# Changing a minibinder's interface with a ribosomal protein domain

The target is the ribosomal protein eL8/eL30/eS12/Gadd45 domain-containing protein from Clostridiales bacterium.

Target sequence: MLNEDKPYHLISLAYKGGNLVTGTELCRSAISKGKAKLVLLSGDCSDNTRKLFTDKCLHKGIPIRIFGTKSRLGRAVGKVDRAVAAVLDEGFSREILKLIDT

Starting minibinder: MRVSEEEYERALEILRSVESYFRAEGLSPEEAARRSRRVNARYAELILGYFELAERARRMSREELVRAFREIRRRLA

Predicted starting complex, target first:
């Protein structure tokens, strides 16, 4: 298993359990409402998407990571391509960060 | 002042977000701040403040780091 697959496994579990949302509008809402504990951006998202979420997260004091691809994030949540996901649970957030941060 | 491990860890997680952004964009801190200044000048200062704190973080006590992080947030966020 590639190292990148481990974070996506946790992302899948968080999504199935209702602890992660995906898509621009739901993620923007989760950030604004203070529900987002971690934001994950796919590395091949558009520059506009990357800037929007990075600025918003840094301003709100929410950890953000640029990681993987839209195709892989989409597969993790049963969708085609997904540029962004917001983790809503502190436990999942910490475990995903441990896997992404070396 | 006493600082929880959780607050310290969260501050570090947020500071590392700046590195993720710079690395993914291939940007210097000045270039990243310049892009953010077009939208909001306080965002530019916030980004630079986070970067500067991240550079010092391993030489700081937990209490010093959290205090500095809170100050950046209070002033610029």
């Amino acid at each position: 298993m590639l190292n990148e697959d481990k974070p996506y496994h946790l992302i899948s579990l968080a999504y199935k359990g209702g602890n992660l949302v995906t898509g621009t509008e739901l993620c923007r809402s989760a950030i604004s409402k203070g529900k987002a504990k971690l934001v994950l951006l796919s590395g091949d998202c558009s520059d506009n998407t990357r800037k929007l979420f990075t600025d918003k997260c840094l301003h709100k004091g929410i950890p953000i990571r640029i990681f993987g691809t839209k195709s892989r994030l989409g597969r993790a949540v049963g969708k085609v391509d997904r540029a962004v996901a917001a983790v809503l649970d502190e436990g999942f957030s910490r475990e995903i960060l441990k896997l992404i941060d070396t | 002042m006493r600082v929880s491990e959780e607050e310290y860890e969260r501050a570090l997680e947020i500071l590392r977000s700046v590195e993720s952004y710079f690395r993914a964009e291939g940007l210097s801190p000045e270039e990243a701040a310049r892009r953010s200044r077009r939208v909001n000048a306080r965002y530019a200062e916030l980004i630079l403040g986070y970067f500067e704190l991240a550079e010092r973080a391993r030489r700081m006590s937990r209490e010093e780091l959290v205090r500095a992080f809170r100050e950046i947030r209070r002033r610029l966020a």

Every structure and every effect on binding described here is predicted by computation, not measured.

## Helix 1 and the neighbouring helices

The first candidate combines S20E in binder helix 1 with S36F in helix 2, and is predicted to weaken binding greatly. In the parent, the best design so far, S20 hydrogen-bonds to the backbone of target I66, and S36 to target D55. The candidate cannot be placed reliably, and neither change can be singled out.

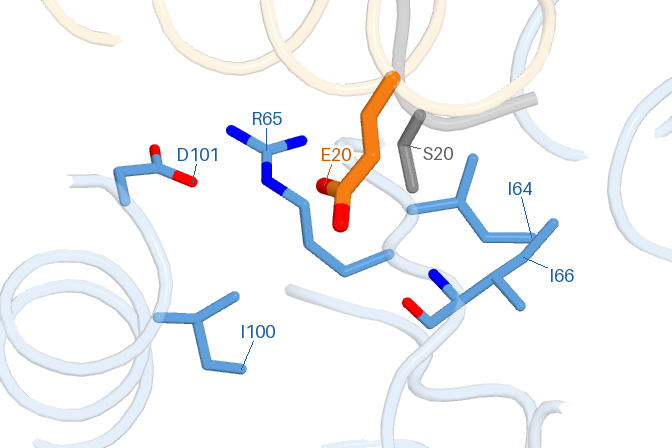
S20E overlaid on the parent's pose, with the old side chain gray, the new one orange, and target I64, R65, I66, I100 and D101 blue. These views use one predicted model apiece and draw its polar contacts as dashes; the text goes by what most predictions agree on, which may be fewer bonds.

R16K in helix 1, with A77G at the C-terminus, also gives a large predicted loss. The parent's R16 forms a salt bridge with target D101, while its A77 grazes target H59. Lysine keeps the charge with less reach, but no dependable complex emerges to show whether that matters.

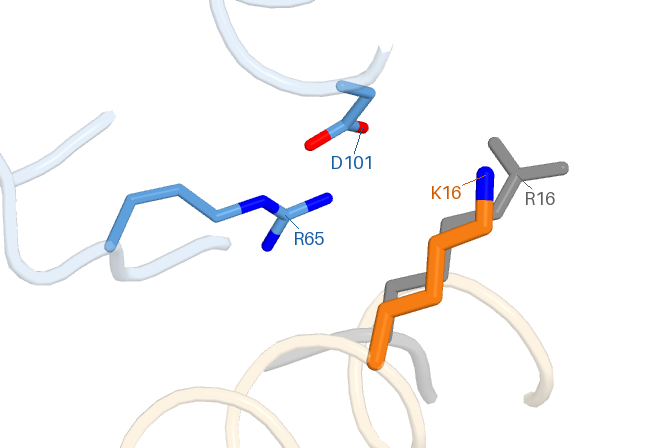
R16K beside target R65 and D101.

V18M alone is predicted to weaken binding sharply. This helix 1 valine only brushes target L58. The longer methionine may crowd the interface or the binder's own core, though the candidate's placement is too uncertain to tell.

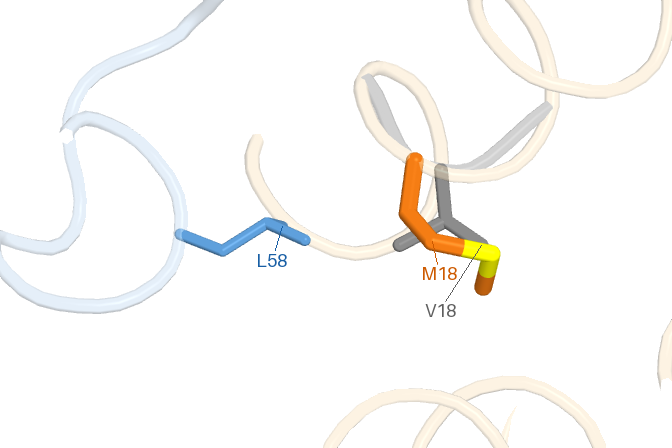
V18M beside target L58.

## Around target D55, L58 and P63

Together, E45L and E52R in helix 3 bring a large predicted loss. Neither glutamate contacts the target steadily and the candidate has no reliable binding mode, so contacts do not explain the result.

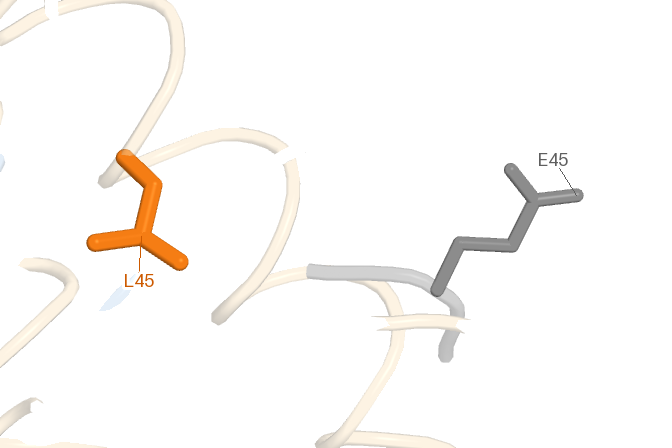
E45L overlaid on the parent's pose, with no target residue near enough to draw.

E13N in helix 1 and Y43R in helix 3 are predicted to strengthen binding, and both carry forward. N13 keeps the glutamate's contacts with target P63, L97 and R65. Where Y43 lay against target D55 and H59, R43 makes a salt bridge with D55. That charge pairing plausibly helps, although it is not tested alone. The gain comes despite binder R16 losing its salt bridge and S20 its hydrogen bond.

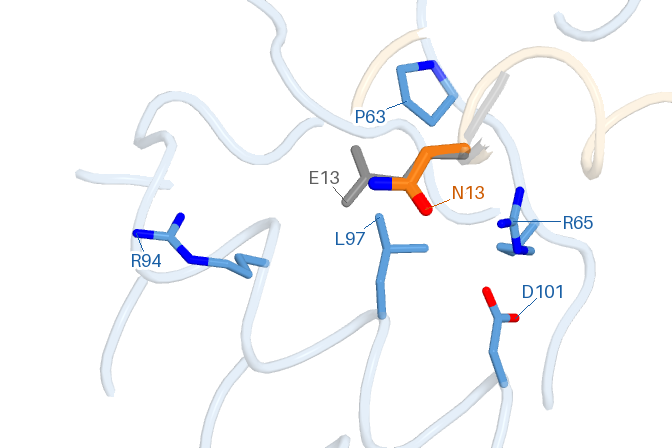
E13N among target P63, R65 and L97.

With N13H and A77H, the result is a predicted loss. H13 reproduces the asparagine's contacts, H77 gives up a faint touch on target H59, and binder R16 regains its bridge to target D101. None of this clearly accounts for the decline.

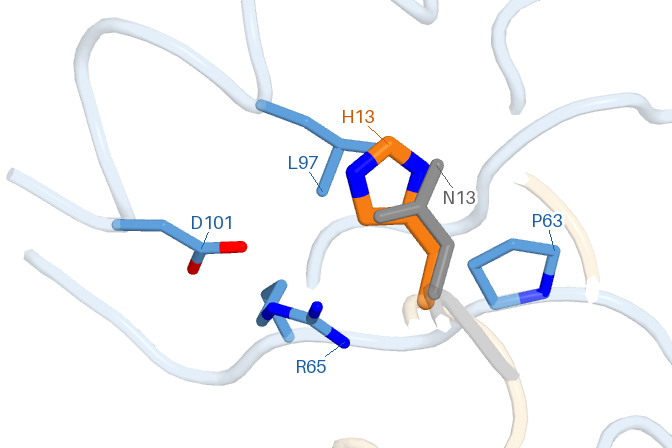
N13H among target P63, R65 and L97.

S36F, now on its own, yields a large predicted gain and joins the parent. The serine has no steady partner by this stage, whereas the phenylalanine lies across target K51, T54 and D55. Its ring probably covers the nonpolar portions of these polar side chains. Binder S20 also recovers its bond to target I66. This casts suspicion on S20E in the first candidate, though the parent differed there.

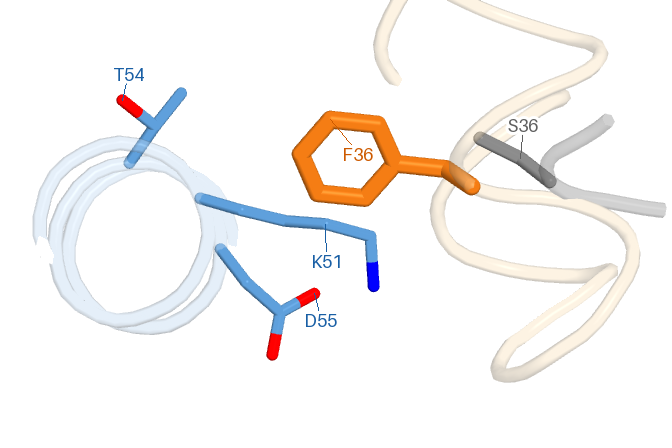
S36F beside target K51, T54 and D55.

N40S, in the loop between helices 2 and 3, is predicted to strengthen binding and is kept. Neither residue engages the target consistently, so the contacts offer no reason; an effect on loop shape is one possibility.

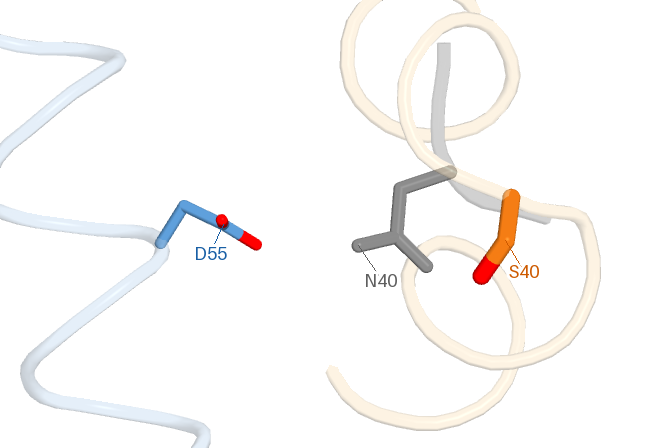
N40S near target D55.

Pairing F22L in helix 1 with I47F in helix 3 produces a predicted gain, and this candidate becomes the parent. Position 22 has no lasting target contact with either side chain, while position 47 rests on target L58 with both. A broader ring may cover that leucine better, but F22L could also contribute through the fold.

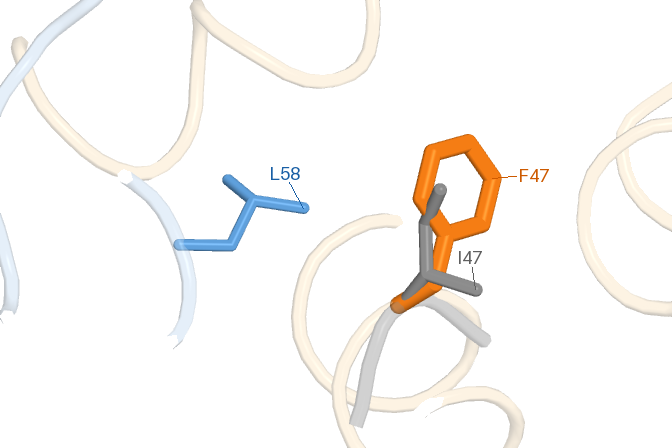
I47F beside target L58.

## Around target R50, K51 and T54

S20L with F36N is predicted to weaken binding greatly. L20 still leans on target R65 but loses the hydrogen bond to I66, and N36 merely skims target D55 where the ring covered a whole patch. Binder S17, Y21 and A24 shed contacts too, suggesting that helix 1 sits less snugly.

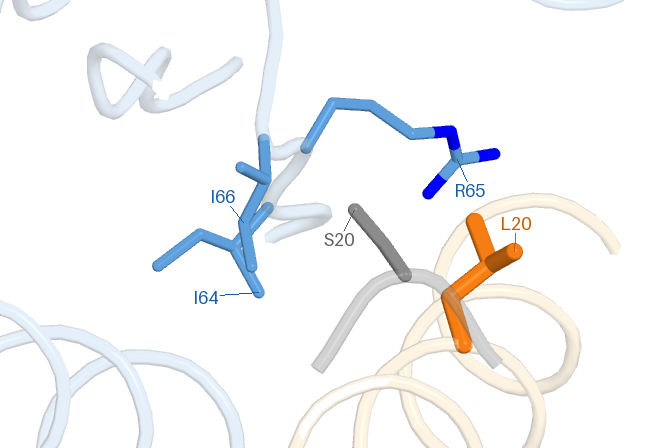
S20L beside target I64, R65 and I66.

E9Y and E25W, both in helix 1, give a predicted loss. Position 9 only forfeits a glancing contact with target R94. W25 rests against target R50 in place of the glutamate's salt bridge, which may cost more than is gained by removing a negative charge near target D47.

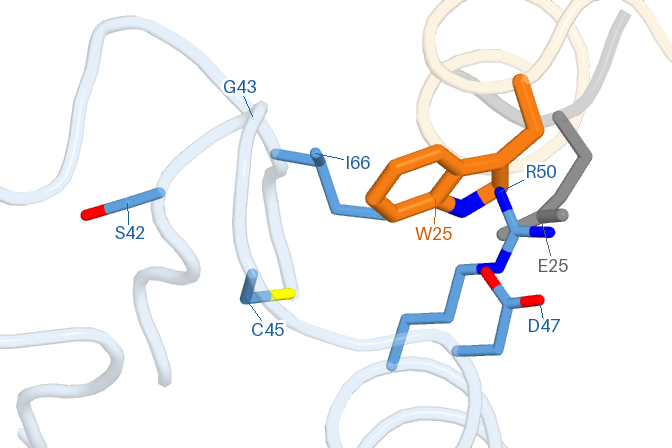
E25W near target D47, R50 and I66.

A large predicted loss follows Y21T in helix 1 and L46H in helix 3. The tyrosine spans target R50, T54 and I66, whereas threonine scarcely reaches the latter two. H46 abandons the leucine's contact with target L58. Both changes remove packing, so either could be responsible.

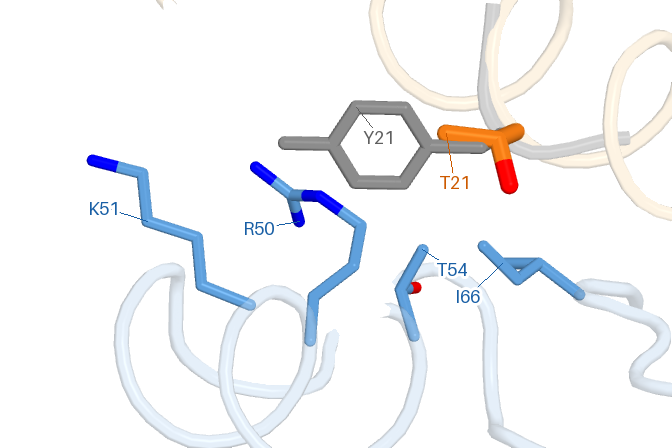
Y21T among target R50, K51, T54 and I66.

E25S and R43L together are predicted to weaken binding. S25 hardly reaches target R50, and L43 lies against target D55 without answering its charge. Each change removes a salt bridge, which suggests that charge pairing is useful here without showing which bridge matters more.

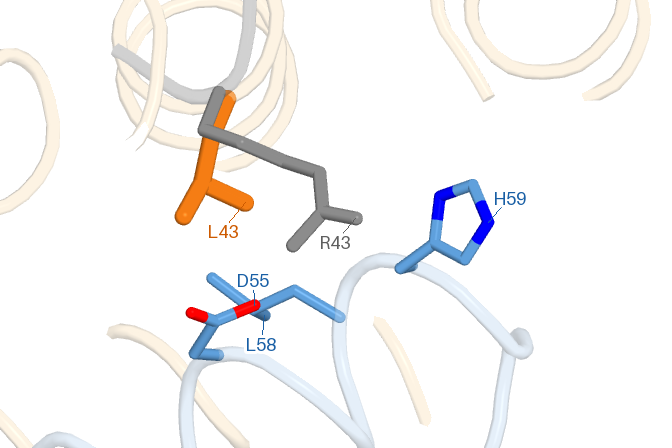
R43L beside target D55, L58 and H59.

## The target's I64–I66 strand and its surroundings

By itself, R16I causes a large predicted loss. The parent's arginine only grazes target R65 and D101, so its contacts do little to explain why the candidate finds no dependable placement. A branched hydrophobic residue may suit this helical position and its charged surroundings poorly.

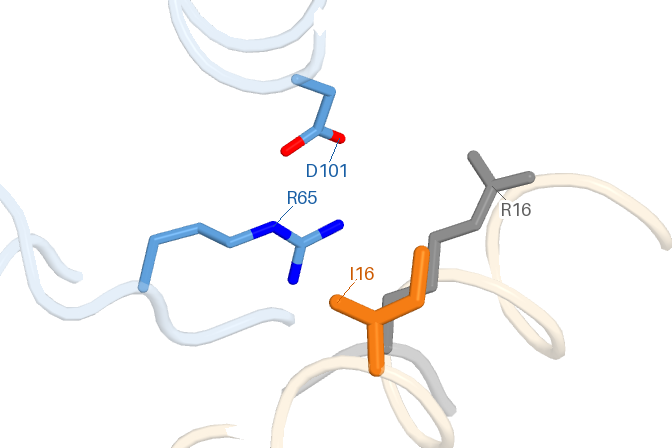
R16I beside target R65 and D101.

R35T in helix 2 leaves predicted binding about the same, and the parent stays. Threonine still touches target K51, though the backbone hydrogen bond to it disappears, as does binder F36's contact there. A new hydrogen bond from binder R43 to target H59 may compensate.

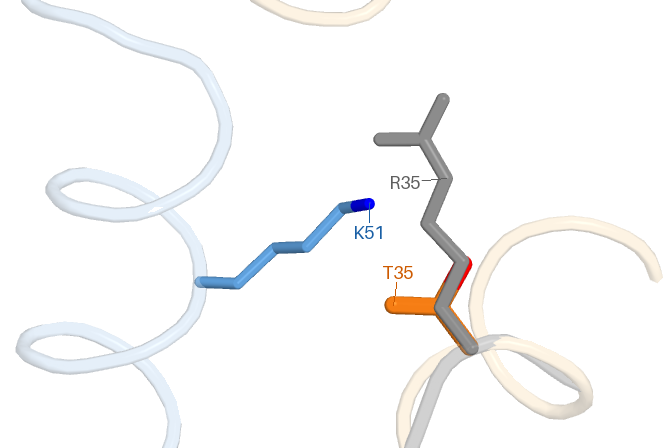
R35T beside target K51.

The combination of R16E and L46P is predicted to weaken binding severely. E16 meets target R65 but also brings a negative charge close to target D101. P46 loses contact with target L58, and proline, lacking a backbone amide hydrogen, may distort helix 3. Either explanation is plausible.

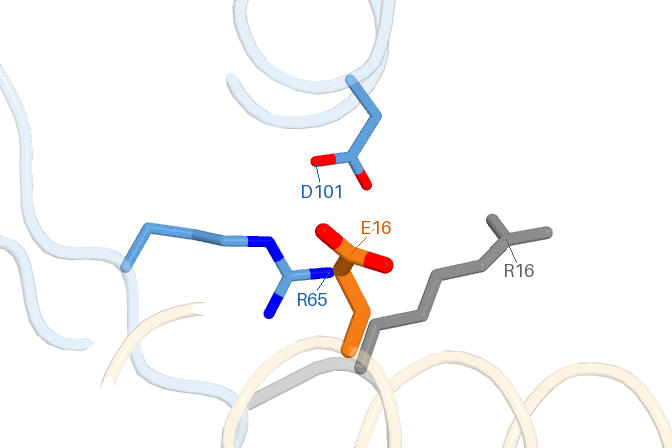
R16E beside target R65 and D101.

N13W with S17Y, both in helix 1, gives a large predicted loss. In the parent, N13 nestles against target P63 and L97, while S17 hydrogen-bonds to target R65 and the backbone of I64. Such a close approach probably leaves little room for aromatic rings, but there is no trustworthy pose to confirm it.

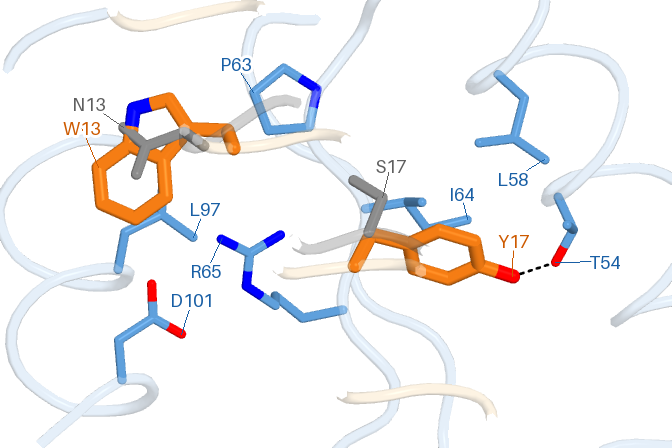
N13W and S17Y among target P63, I64, R65 and L97.

For S20Y with E25Q, predicted binding is essentially unchanged, and neither is kept. Y20 trades the hydrogen bond to target I66 for one to D101 and reaches target I100. Q25 replaces the salt bridge to target R50 with a hydrogen bond and removes the like charge near D47. Binder R16 also bridges to target D101 again, so gains and losses may cancel.

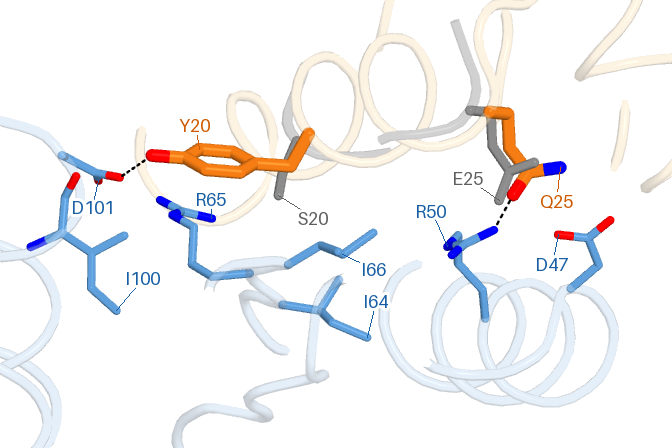
S20Y and E25Q with target D47, R50, R65, I66, I100 and D101.

I14V in helix 1 makes no appreciable difference to predicted binding and is not adopted. Valine meets target G61, I62 and P63 just as isoleucine does, so the extra carbon appears dispensable.

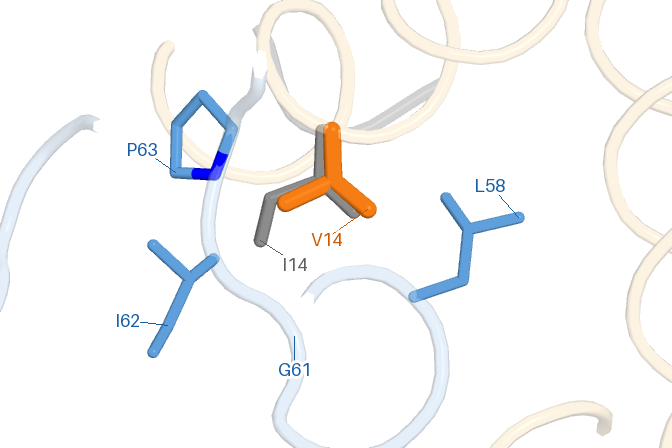
I14V beside target G61, I62 and P63.

## The interface as a whole

The best design carries E13N, F22L, S36F, N40S, Y43R and I47F. Its interface is modelled with confidence, and it represents a large predicted gain over the start.

Final sequence: MRVSEEEYERALNILRSVESYLRAEGLSPEEAARRFRRVSARRAELFLGYFELAERARRMSREELVRAFREIRRRLA

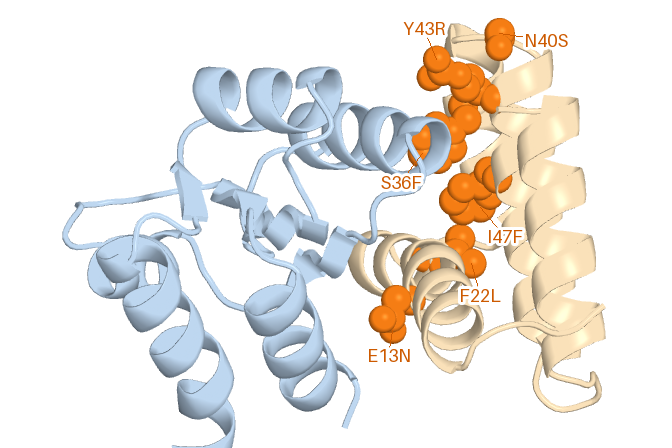
The final complex, with the target pale blue, the binder pale orange and side chains that differ from the start as orange spheres.

The predictions favor a binder that lays helix 1 close along the target's I64–I66 strand, with a small hydrogen-bonding serine at 17, asparagine at 13 and either isoleucine or valine at 14. Serine suits binder position 20, although tyrosine is tolerated alongside E25Q.

Against the target helix running through R50 and H59, they favor broad, largely nonpolar side chains. Binder F36 over target K51, T54 and D55 has the clearest support. Binder Y21, and L46 and F47 around target L58, are supported only by paired changes. So are the polar partners: arginine at 43 for target D55, and glutamate, or perhaps glutamine, at 25 for target R50. Binder Y50 and R73 hydrogen-bond to the target backbone around L58 but remain untested, and serine is favored at binder position 40 without a steady contact.

The predictions disfavor methionine at binder position 18 and every tested replacement of R16, though only isoleucine is tried alone there. Paired changes also argue against bulky rings at 13 and 17, shrinking the aromatics at 21 and 36, histidine or proline at 46, and removing the salt bridges at 25 and 43 together. Even binder E45 and E52, with no steady target contact, cannot be assumed free to change.